# Mutating a nanobody against a ferritin/DPS domain-containing protein

The target is a ferritin/DPS domain-containing protein.

Target sequence: MTLNTGLSDEDRKVVAEGLSRVLADTYTLYLKTQNYHWNVTGPRFKGLHELFEEQYVELREAADEIAERIRALGHFAPGSYAQFAELKSVEEAPATPPSAEEMLGQLAADNETLSRVARSVVTSAENVEDEVTIDMMVARMSVHEKAAWMLRAHLQ

Starting nanobody (numbered sequentially, not by an antibody scheme): EVQLVESGGGLVQAGGSLRLFCAASGFTFSESPMAWLRQAPGKRREWVALIFESGFKVYAKSVKDRFTISRDNAKNTVSLQMNSLKPEDTAIYFCAKLEARRARVDYSWGQGTQVTVSS

Here is the predicted structure of the unmutated complex.
């Protein structure tokens, strides 16, 4: 299905490919944050358990909106572990859960990575005047930078 | 409560320059992305420029290379330097705080300041 929104087929493909990388990283970080919600231990368990839940719920909700934008651009959204593995830049959780301090550091860095990946899509969307995608990726940058700040604040 | 007060608007000839200022209060300014929006008569409000707390800037294509957004976190101010003004830039300009959830942006904005560019 191709929507007539004033973007060329080539323009829609470039933006959709960028959004697919954001979607893959969003799902990777969602699982990683949920993993750490299940597995965190230590004296701050309740606070971290709740913080990680708040963050992975946000990621899951954002993923739906990102995928729907890919569809609006006329492309299928990636939606399998294999597709995400090819597209992601965020590192998966290690097989053995790390310490709570390591979890916080890793998740903060991953959110910063997501902000940078979203920023690259802002640039691509600017080049083809896709202002809807610009708006969406600016939102993701803001959320991820705030999430990273929150996580790093726990390491002080 | 978010308070945003714009100033610096006025009448200017095409090709001229103008600098807008925004004084912000009621929130943690240094942790918030800020923006300028504008609304021309009979048109929808449109995004003009954004600036993140890191200094990363995004511009609408129509103003890129002519407008410069900047912020001063010590003074809680945002400014917009507007050069090479065209009659098409005539609008009410709004300072705004960007709020984001999921992949959606929402703005809290001020009362605006009128910019009129004569030919």
């Amino acid at each position: 299905m191709t929507l007539n929104t004033g973007l060329s087929d080539e323009d829609r493909k470039v933006v959709a490919e960028g959004l697919s990388r954001v979607l893959a990283d969003t799902y990777t970080l969602y699982l990683k944050t949920q993993n750490y919600h299940w597995n965190v231990t230590g004296p701050r368990f309740k606070g971290l358990h709740e913080l990680f839940e708040e963050q992975y719920v946000e990621l899951r909700e954002a993923a739906d909106e990102i995928a729907e934008r890919i569809r609006a651009l006329g492309h299928f959204a990636p939606g399998s572990y294999a597709q995400f593995a090819e597209l992601k830049s965020v590192e998966e959780a290690p097989a053995t859960p790390p310490s709570a301090e390591e979890m916080l550091g890793q998740l903060a860095a991953d959110n910063e990575t997501l902000s940078r990946v979203a920023r690259s899509v802002v640039t691509s969307a600017e080049n083809v005047e896709d202002e809807v995608t610009i708006d969406m990726m600016v939102a993701r940058m803001s959320v991820h930078e705030k999430a990273a700040w929150m996580l790093r604040a726990h390491l002080q | 409560e978010v308070q945003l007060v714009e100033s610096g608007g006025g009448l200017v000839q095409a090709g001229g320059s103008l600098r807008l200022f925004c004084a912000a209060s009621g929130f943690t300014f240094s942790e918030s992305p800020m923006a300028w929006l504008r609304q021309a008569p009979g048109k929808r409000r449109e995004w003009v420029a954004l600036i993140f707390e890191s200094g990363f800037k995004v511009y609408a294509k129509s103003v890129k290379d002519r407008f410069t957004i900047s912020r001063d976190n010590a003074k809680n101010t945002v400014s917009l330097q507007m050069n090479s003004l065209k009659p098409e830039d005539t609008a009410i300009y709004f300072c705004a705080k960007l709020e984001a959830r999921r992949a959606r942006v929402d703005y809290s904005w001020g009362q605006g300041t009128q910019v009129t560019v004569s030919s």

All structures and binding outcomes here are computed from modelled interfaces, not measured.

## Round 1: L50P

The starting nanobody is the first incumbent, the design each mutation is made on and compared with. Its CDR2 residue Leu50 rests against target Val138. Once L50P is made, the predicted interaction is severely undermined.

No reliable binding pose emerges. Proline probably both removes a hydrophobic contact and distorts the strand leading into CDR2. Leu50 stays.

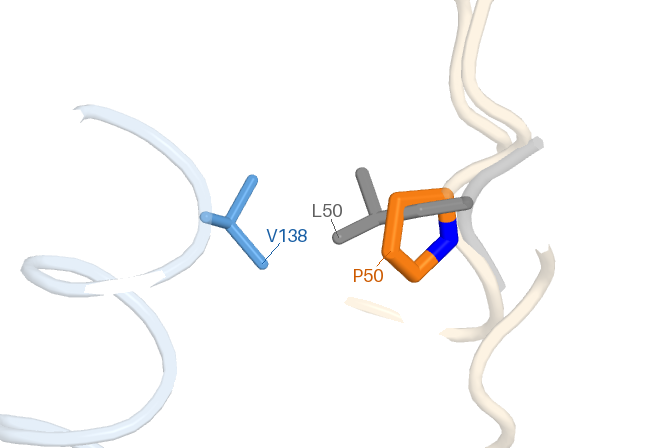
L50P overlaid on the earlier pose near target Val138, with the old side chain gray, the new one orange and the target's residues blue. Only one of the repeated predictions is pictured each time, with dashes for its possible hydrogen bonds; a bond that most other predictions lack is treated as absent in the text.

## Round 2: F56K

The binder's Phe56, in CDR2, lies against target Arg119 and Met141. The predicted binding call for F56K is a large gain, and this variant becomes the incumbent.

Lys56 forms a salt bridge with target Glu145. Among other adjustments, binder Phe52 now touches that glutamate, and binder Glu53 no longer sits close to it. The likely benefit is that repulsion around Glu145 gives way to attraction.

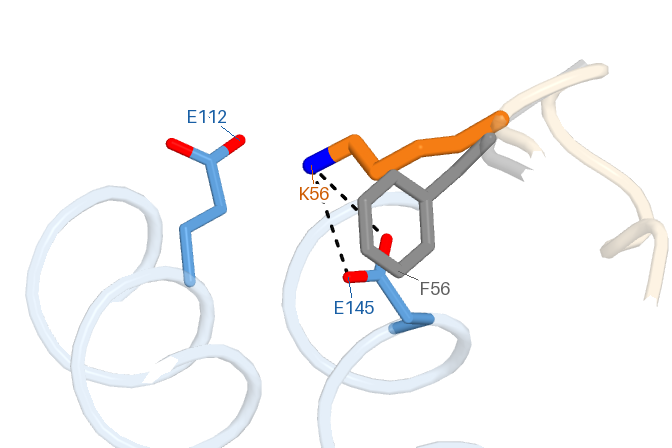
F56K beside target Glu112 and Glu145, with the old binder overlaid on the new pose.

## Round 3: K56S

Change: K56S, replacing the lysine paired with target Glu145. Predicted effect on the binder's hold: much looser.

Ser56 hydrogen-bonds to target Arg119 and Glu145, but the salt bridge is gone. With both phenylalanine and serine trailing lysine, this position seems to need positive charge and reach. Lys56 stays.

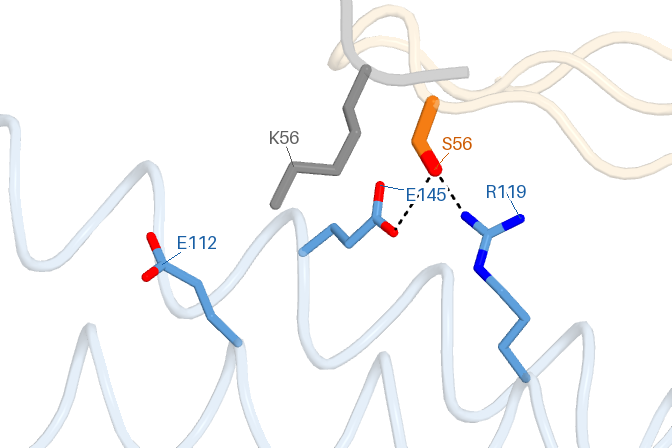
K56S with target Glu112, Arg119 and Glu145.

## Round 4: S54Y

Ser54 in CDR2 only grazes target Glu145 and Trp149. When S54Y is introduced into the incumbent, predicted binding declines sharply.

Tyr54 lies against both residues and hydrogen-bonds to Glu145, so the contacts don't explain the loss. Perhaps the CDR2 turn accommodates a bulky ring poorly. Ser54 is kept.

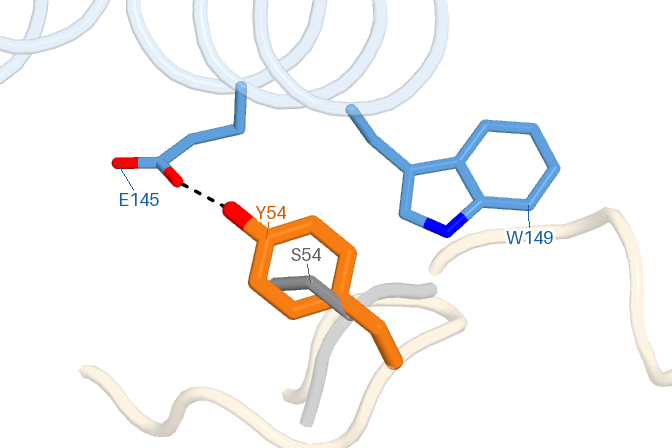
S54Y with target Glu145 and Trp149.

## Round 5: F52H

Phe52 in CDR2 covers target Met141, Ser142 and Glu145. Once F52H is made, the modelled interaction is badly weakened.

His52 hydrogen-bonds to Ser142 and touches target Val138 and Met141, but the pose shifts and binder Lys56 loses its salt bridge to Glu145. The smaller, polar ring apparently gains local bonds at the expense of a better overall placement. Phe52 stays.

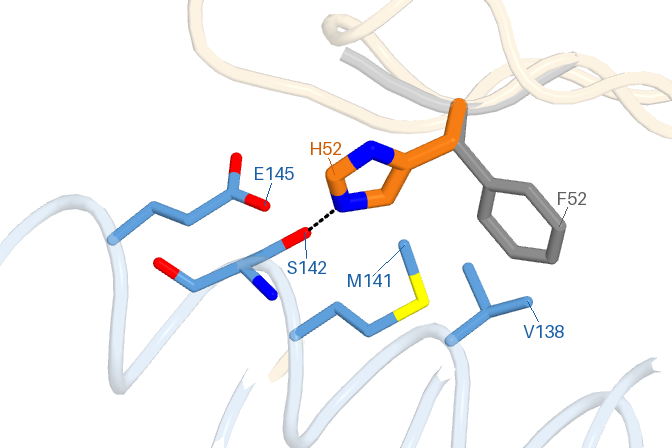
F52H near target Val138, Met141, Ser142 and Glu145, with the old binder overlaid on the new pose.

## Round 6: V58I

Val58 in CDR2 contacts target Arg119 and Met141. The computed binding call for V58I is a loss.

Ile58 touches the same residues, and binder Lys61 adds a backbone hydrogen bond to target Glu126, so no missing contact accounts for the result. The extra carbon may crowd this spot. The incumbent stands.

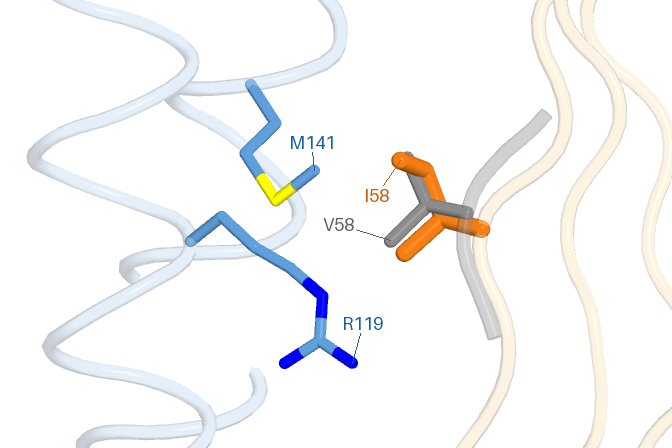
V58I with target Arg119 and Met141.

## Round 7: A103Y

Ala103 in CDR3 nestles against target Met136 and Arg140, while its backbone hydrogen-bonds to target Glu65. With A103Y, the binder's predicted hold is much looser.

The variant has no dependable pose. Tyrosine is probably too large for the space that alanine's methyl group occupies between the target's helices, and it is dropped.

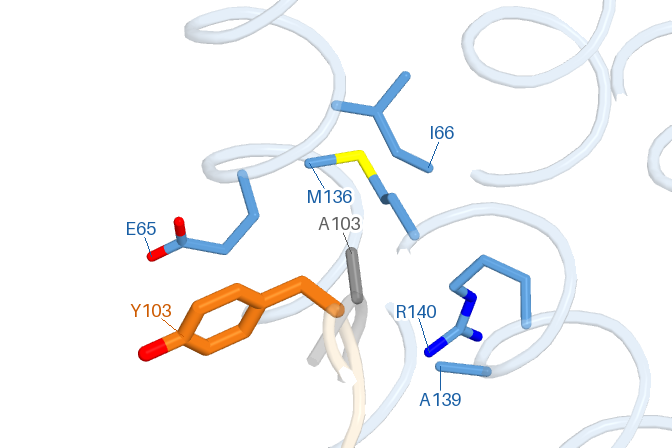
A103Y with target Glu65, Ile66, Met136, Ala139 and Arg140.

## Round 8: A103K

This mutation replaces the same alanine, next to target Glu65, Met136 and Arg140. When A103K is introduced, computed binding falls steeply.

Again the binder cannot be placed with confidence. Lysine could in principle pair with Glu65, but lack of room, and possibly repulsion from Arg140, seems to matter more. Alanine is retained.

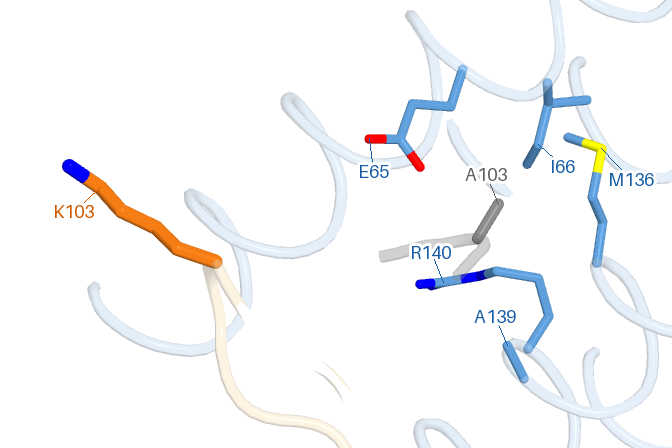
A103K overlaid on the earlier pose, with target Glu65, Ile66, Met136, Ala139 and Arg140.

## Round 9: A103P

A103P alters both the binder side chain facing target Met136 and Arg140 and the backbone bonded to target Glu65. Once it is made, the predicted interaction is heavily undermined.

No convincing pose results. Proline is compact, but it restricts the backbone and has no amide hydrogen to donate. Together, the substitutions here suggest a need for both small size and a free backbone NH, which the retained Ala103 supplies.

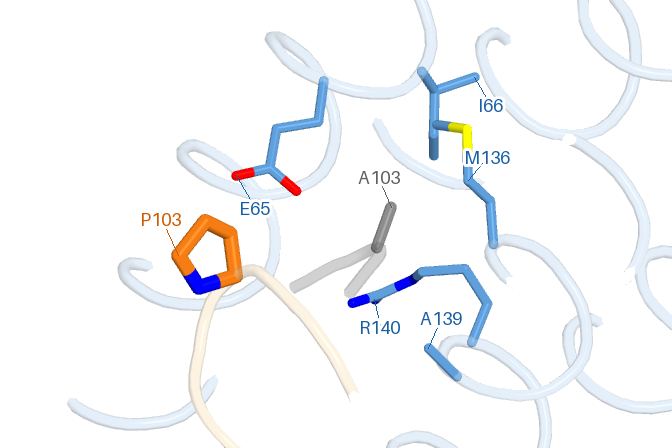
A103P overlaid on the earlier pose, with target Glu65, Ile66, Met136, Ala139 and Arg140.

## Round 10: R104G

Arg104 in CDR3 lies along target Glu65 and forms a salt bridge with it. The predicted call for R104G is a large loss.

The binding geometry becomes uncertain. Glycine removes the charge and makes the loop more flexible, and either could be responsible. Arg104 stays.

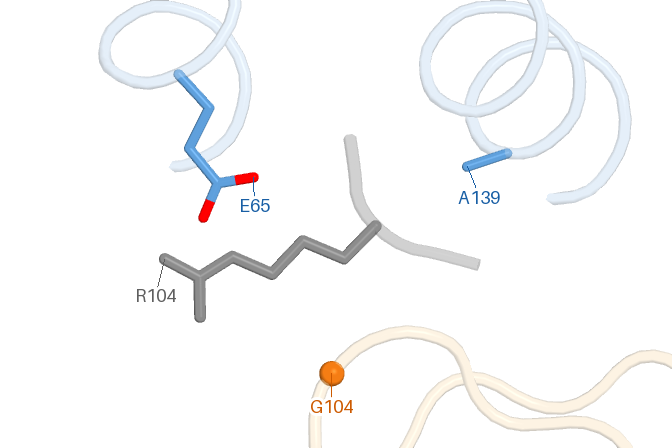
R104G overlaid on the earlier pose, with target Glu65 and Ala139.

## Round 11: P33Y

Change: P33Y, at a CDR1 proline that just brushes target Ser142. Expected effect on the binder's hold: far looser.

There is no trustworthy pose to inspect. Tyrosine may collide with the nearby target helix, or proline may be needed to shape CDR1. Pro33 is kept.

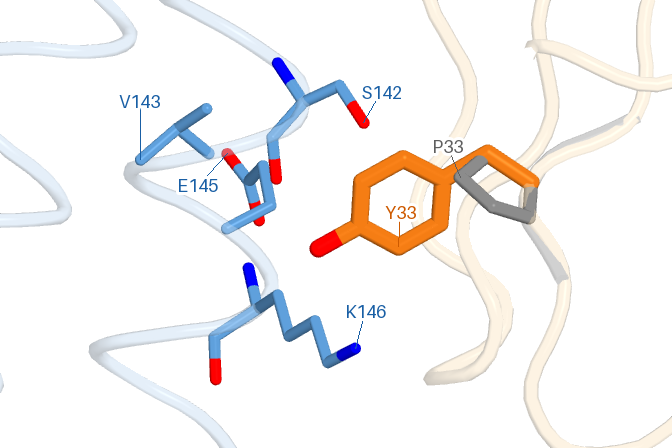
P33Y overlaid on the earlier pose, with target Ser142, Val143, Glu145 and Lys146.

## Round 12: R102T

Arg102 in CDR3 lies across target Glu61, Ala62 and Glu65, with a salt bridge to Glu65. Its backbone hydrogen-bonds to target Glu58 and Arg140. When R102T is introduced, modelled binding declines sharply.

Thr102 keeps the backbone bonds and the Ala62 contact, but loses Glu61 and trades the salt bridge for a hydrogen bond. Lost charge, reduced packing or threonine's branching near the backbone could each contribute, and this round cannot separate them. Arg102 stays.

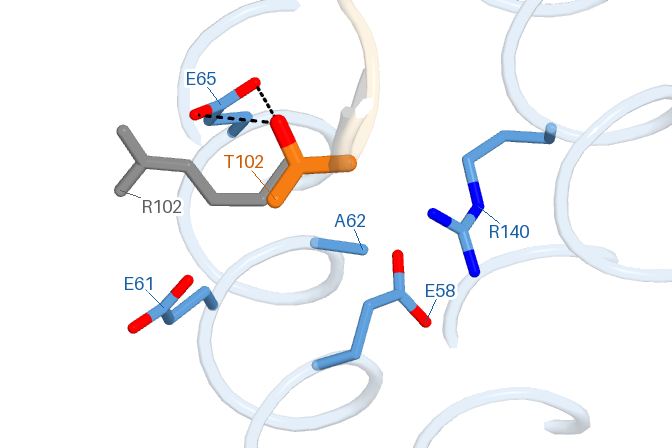
R102T with target Glu58, Glu61, Ala62, Glu65 and Arg140.

## Round 13: R102N

R102N replaces the same arginine spanning target Glu61, Ala62 and Glu65. Once it is made, the predicted interaction is preserved at about the incumbent's level.

Asn102 has no salt bridge, yet keeps the backbone bonds and the contacts with Glu61 and Ala62. Charge therefore looks dispensable here, and threonine's problem is more likely its shape or its failure to reach Glu61. Without a gain, the incumbent stands.

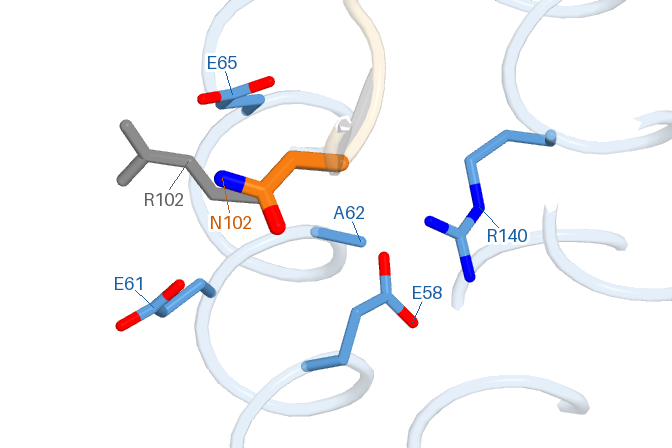
R102N with target Glu58, Glu61, Ala62, Glu65 and Arg140.

## Round 14: V58A

Back in CDR2, Val58 sits against target Arg119 and Met141. The predicted binding call for V58A is a gain, and it joins F56K in the incumbent.

Ala58 hardly reaches either residue, but binder Lys56 adds a salt bridge to target Glu112, and binder Glu53 meets target Trp149. Alanine beats valine, which beats isoleucine, suggesting that less bulk lets the neighbours settle better. The backbone bond from binder Lys61 to target Glu126 also appears, but it does so with V58I too and cannot alone explain the gain.

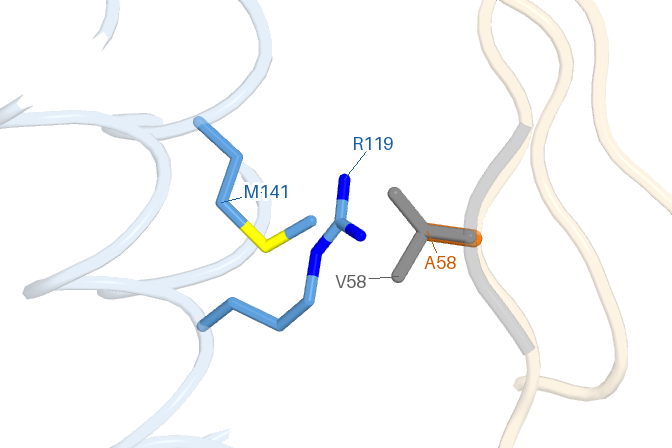
V58A with target Arg119 and Met141.

## Round 15: R102N on F56K/V58A

In the new incumbent, Arg102 forms salt bridges with both target Glu61 and Glu65. With R102N, the predicted hold is neither appreciably tighter nor looser.

Asn102 keeps the backbone bonds to target Glu58 and Arg140 and touches Glu61, Ala62 and Glu65. This reinforces the inference that fit matters more than charge at this position. Arg102 remains.

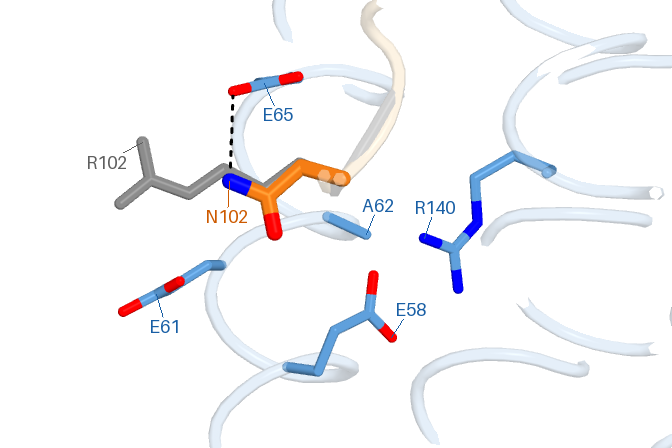
R102N with target Glu58, Glu61, Ala62, Glu65 and Arg140 around it.

## Round 16: F52V

The binder's Phe52 still rests on target Met141, Ser142 and Glu145. When F52V is introduced, predicted binding drops steeply.

No well-defined pose is found. Since neither polar histidine nor small, hydrophobic valine substitutes, this stretch of helix probably favors a broad nonpolar ring. Phe52 is kept.

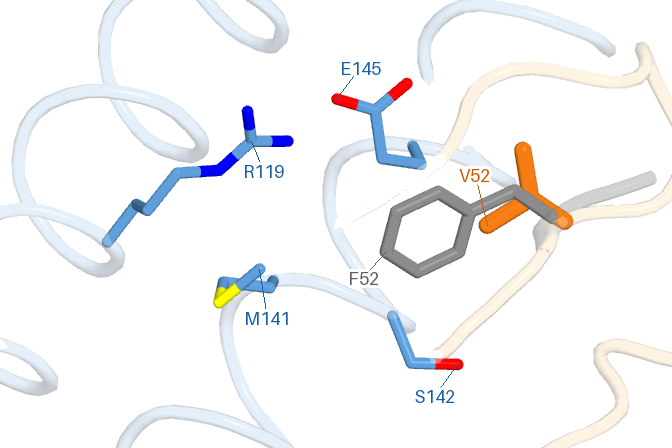
F52V overlaid on the earlier pose, with target Arg119, Met141, Ser142 and Glu145.

## Round 17: A100S

Ala100 in CDR3 touches target Ala139. Once A100S is made, the computed interaction is strongly undermined.

Ser100 keeps that contact, while binder Trp47 loses touch with target Glu126. These small changes hardly explain so large a loss, though burying a hydroxyl without a hydrogen-bond partner is a plausible cost. Ala100 stays.

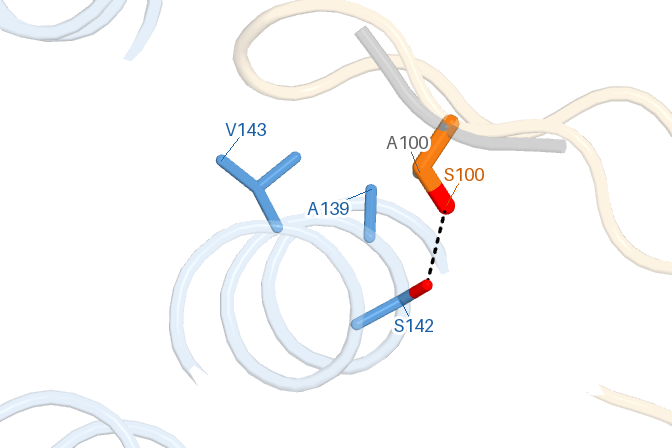
A100S with target Ala139, Ser142 and Val143.

## Round 18: Y107V

Tyr107 in CDR3 makes only glancing contact with target Val138. The predicted call for Y107V is a large loss.

The variant cannot be reliably positioned. Given so little direct contact, tyrosine may instead support the shape of CDR3. Tyr107 stays.

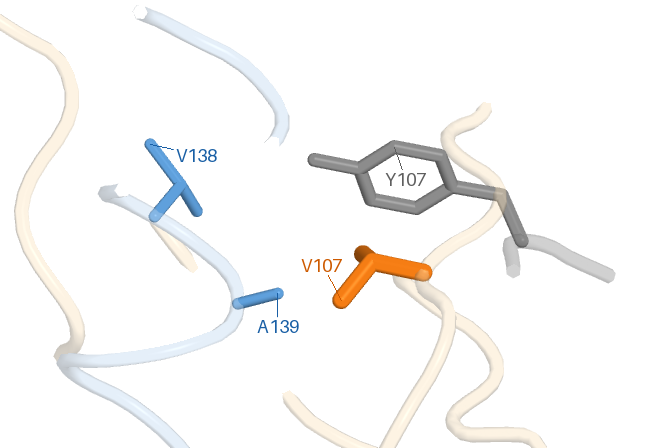
Y107V with target Val138 and Ala139.

## The resulting design: F56K/V58A

The best design is F56K/V58A, which has a confidently modelled interface and is predicted to bind far better than the starting nanobody.

Final sequence: EVQLVESGGGLVQAGGSLRLFCAASGFTFSESPMAWLRQAPGKRREWVALIFESGKKAYAKSVKDRFTISRDNAKNTVSLQMNSLKPEDTAIYFCAKLEARRARVDYSWGQGTQVTVSS

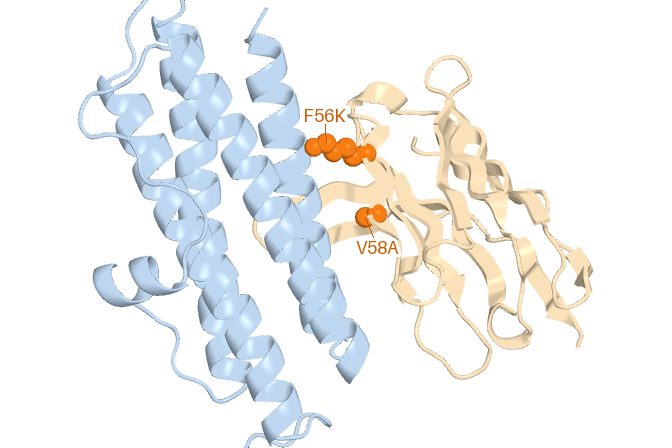
The final complex, with the target pale blue, the binder pale orange and the F56K/V58A side chains as orange spheres.

## What this target wants from a binder

The predictions favor positive charge at particular spots on this helical, glutamate-rich surface. Binder Lys56 pairs with target Glu112 and Glu145, and binder Arg104 with target Glu65. Binder Arg44 and Arg101 also bridge to target Glu131 and Glu61, respectively, though their importance is untested. At binder position 102, neutral asparagine serves about as well as arginine.

Along the target helix from Met136 to Glu145, the predictions favor nonpolar binder side chains of closely matched size: leucine at 50, a phenyl ring at 52, and alanine at 100 and 103. A small residue at 58 appears to help the surrounding contacts form.

In the binder, they argue against proline at 50 or 103, added bulk at 33, 54, 58 or 103, a hydroxyl at 100, threonine at 102 and glycine at 104. They also favor keeping Pro33, Ser54 and Tyr107, whose light contact with the target does not make them safe to replace.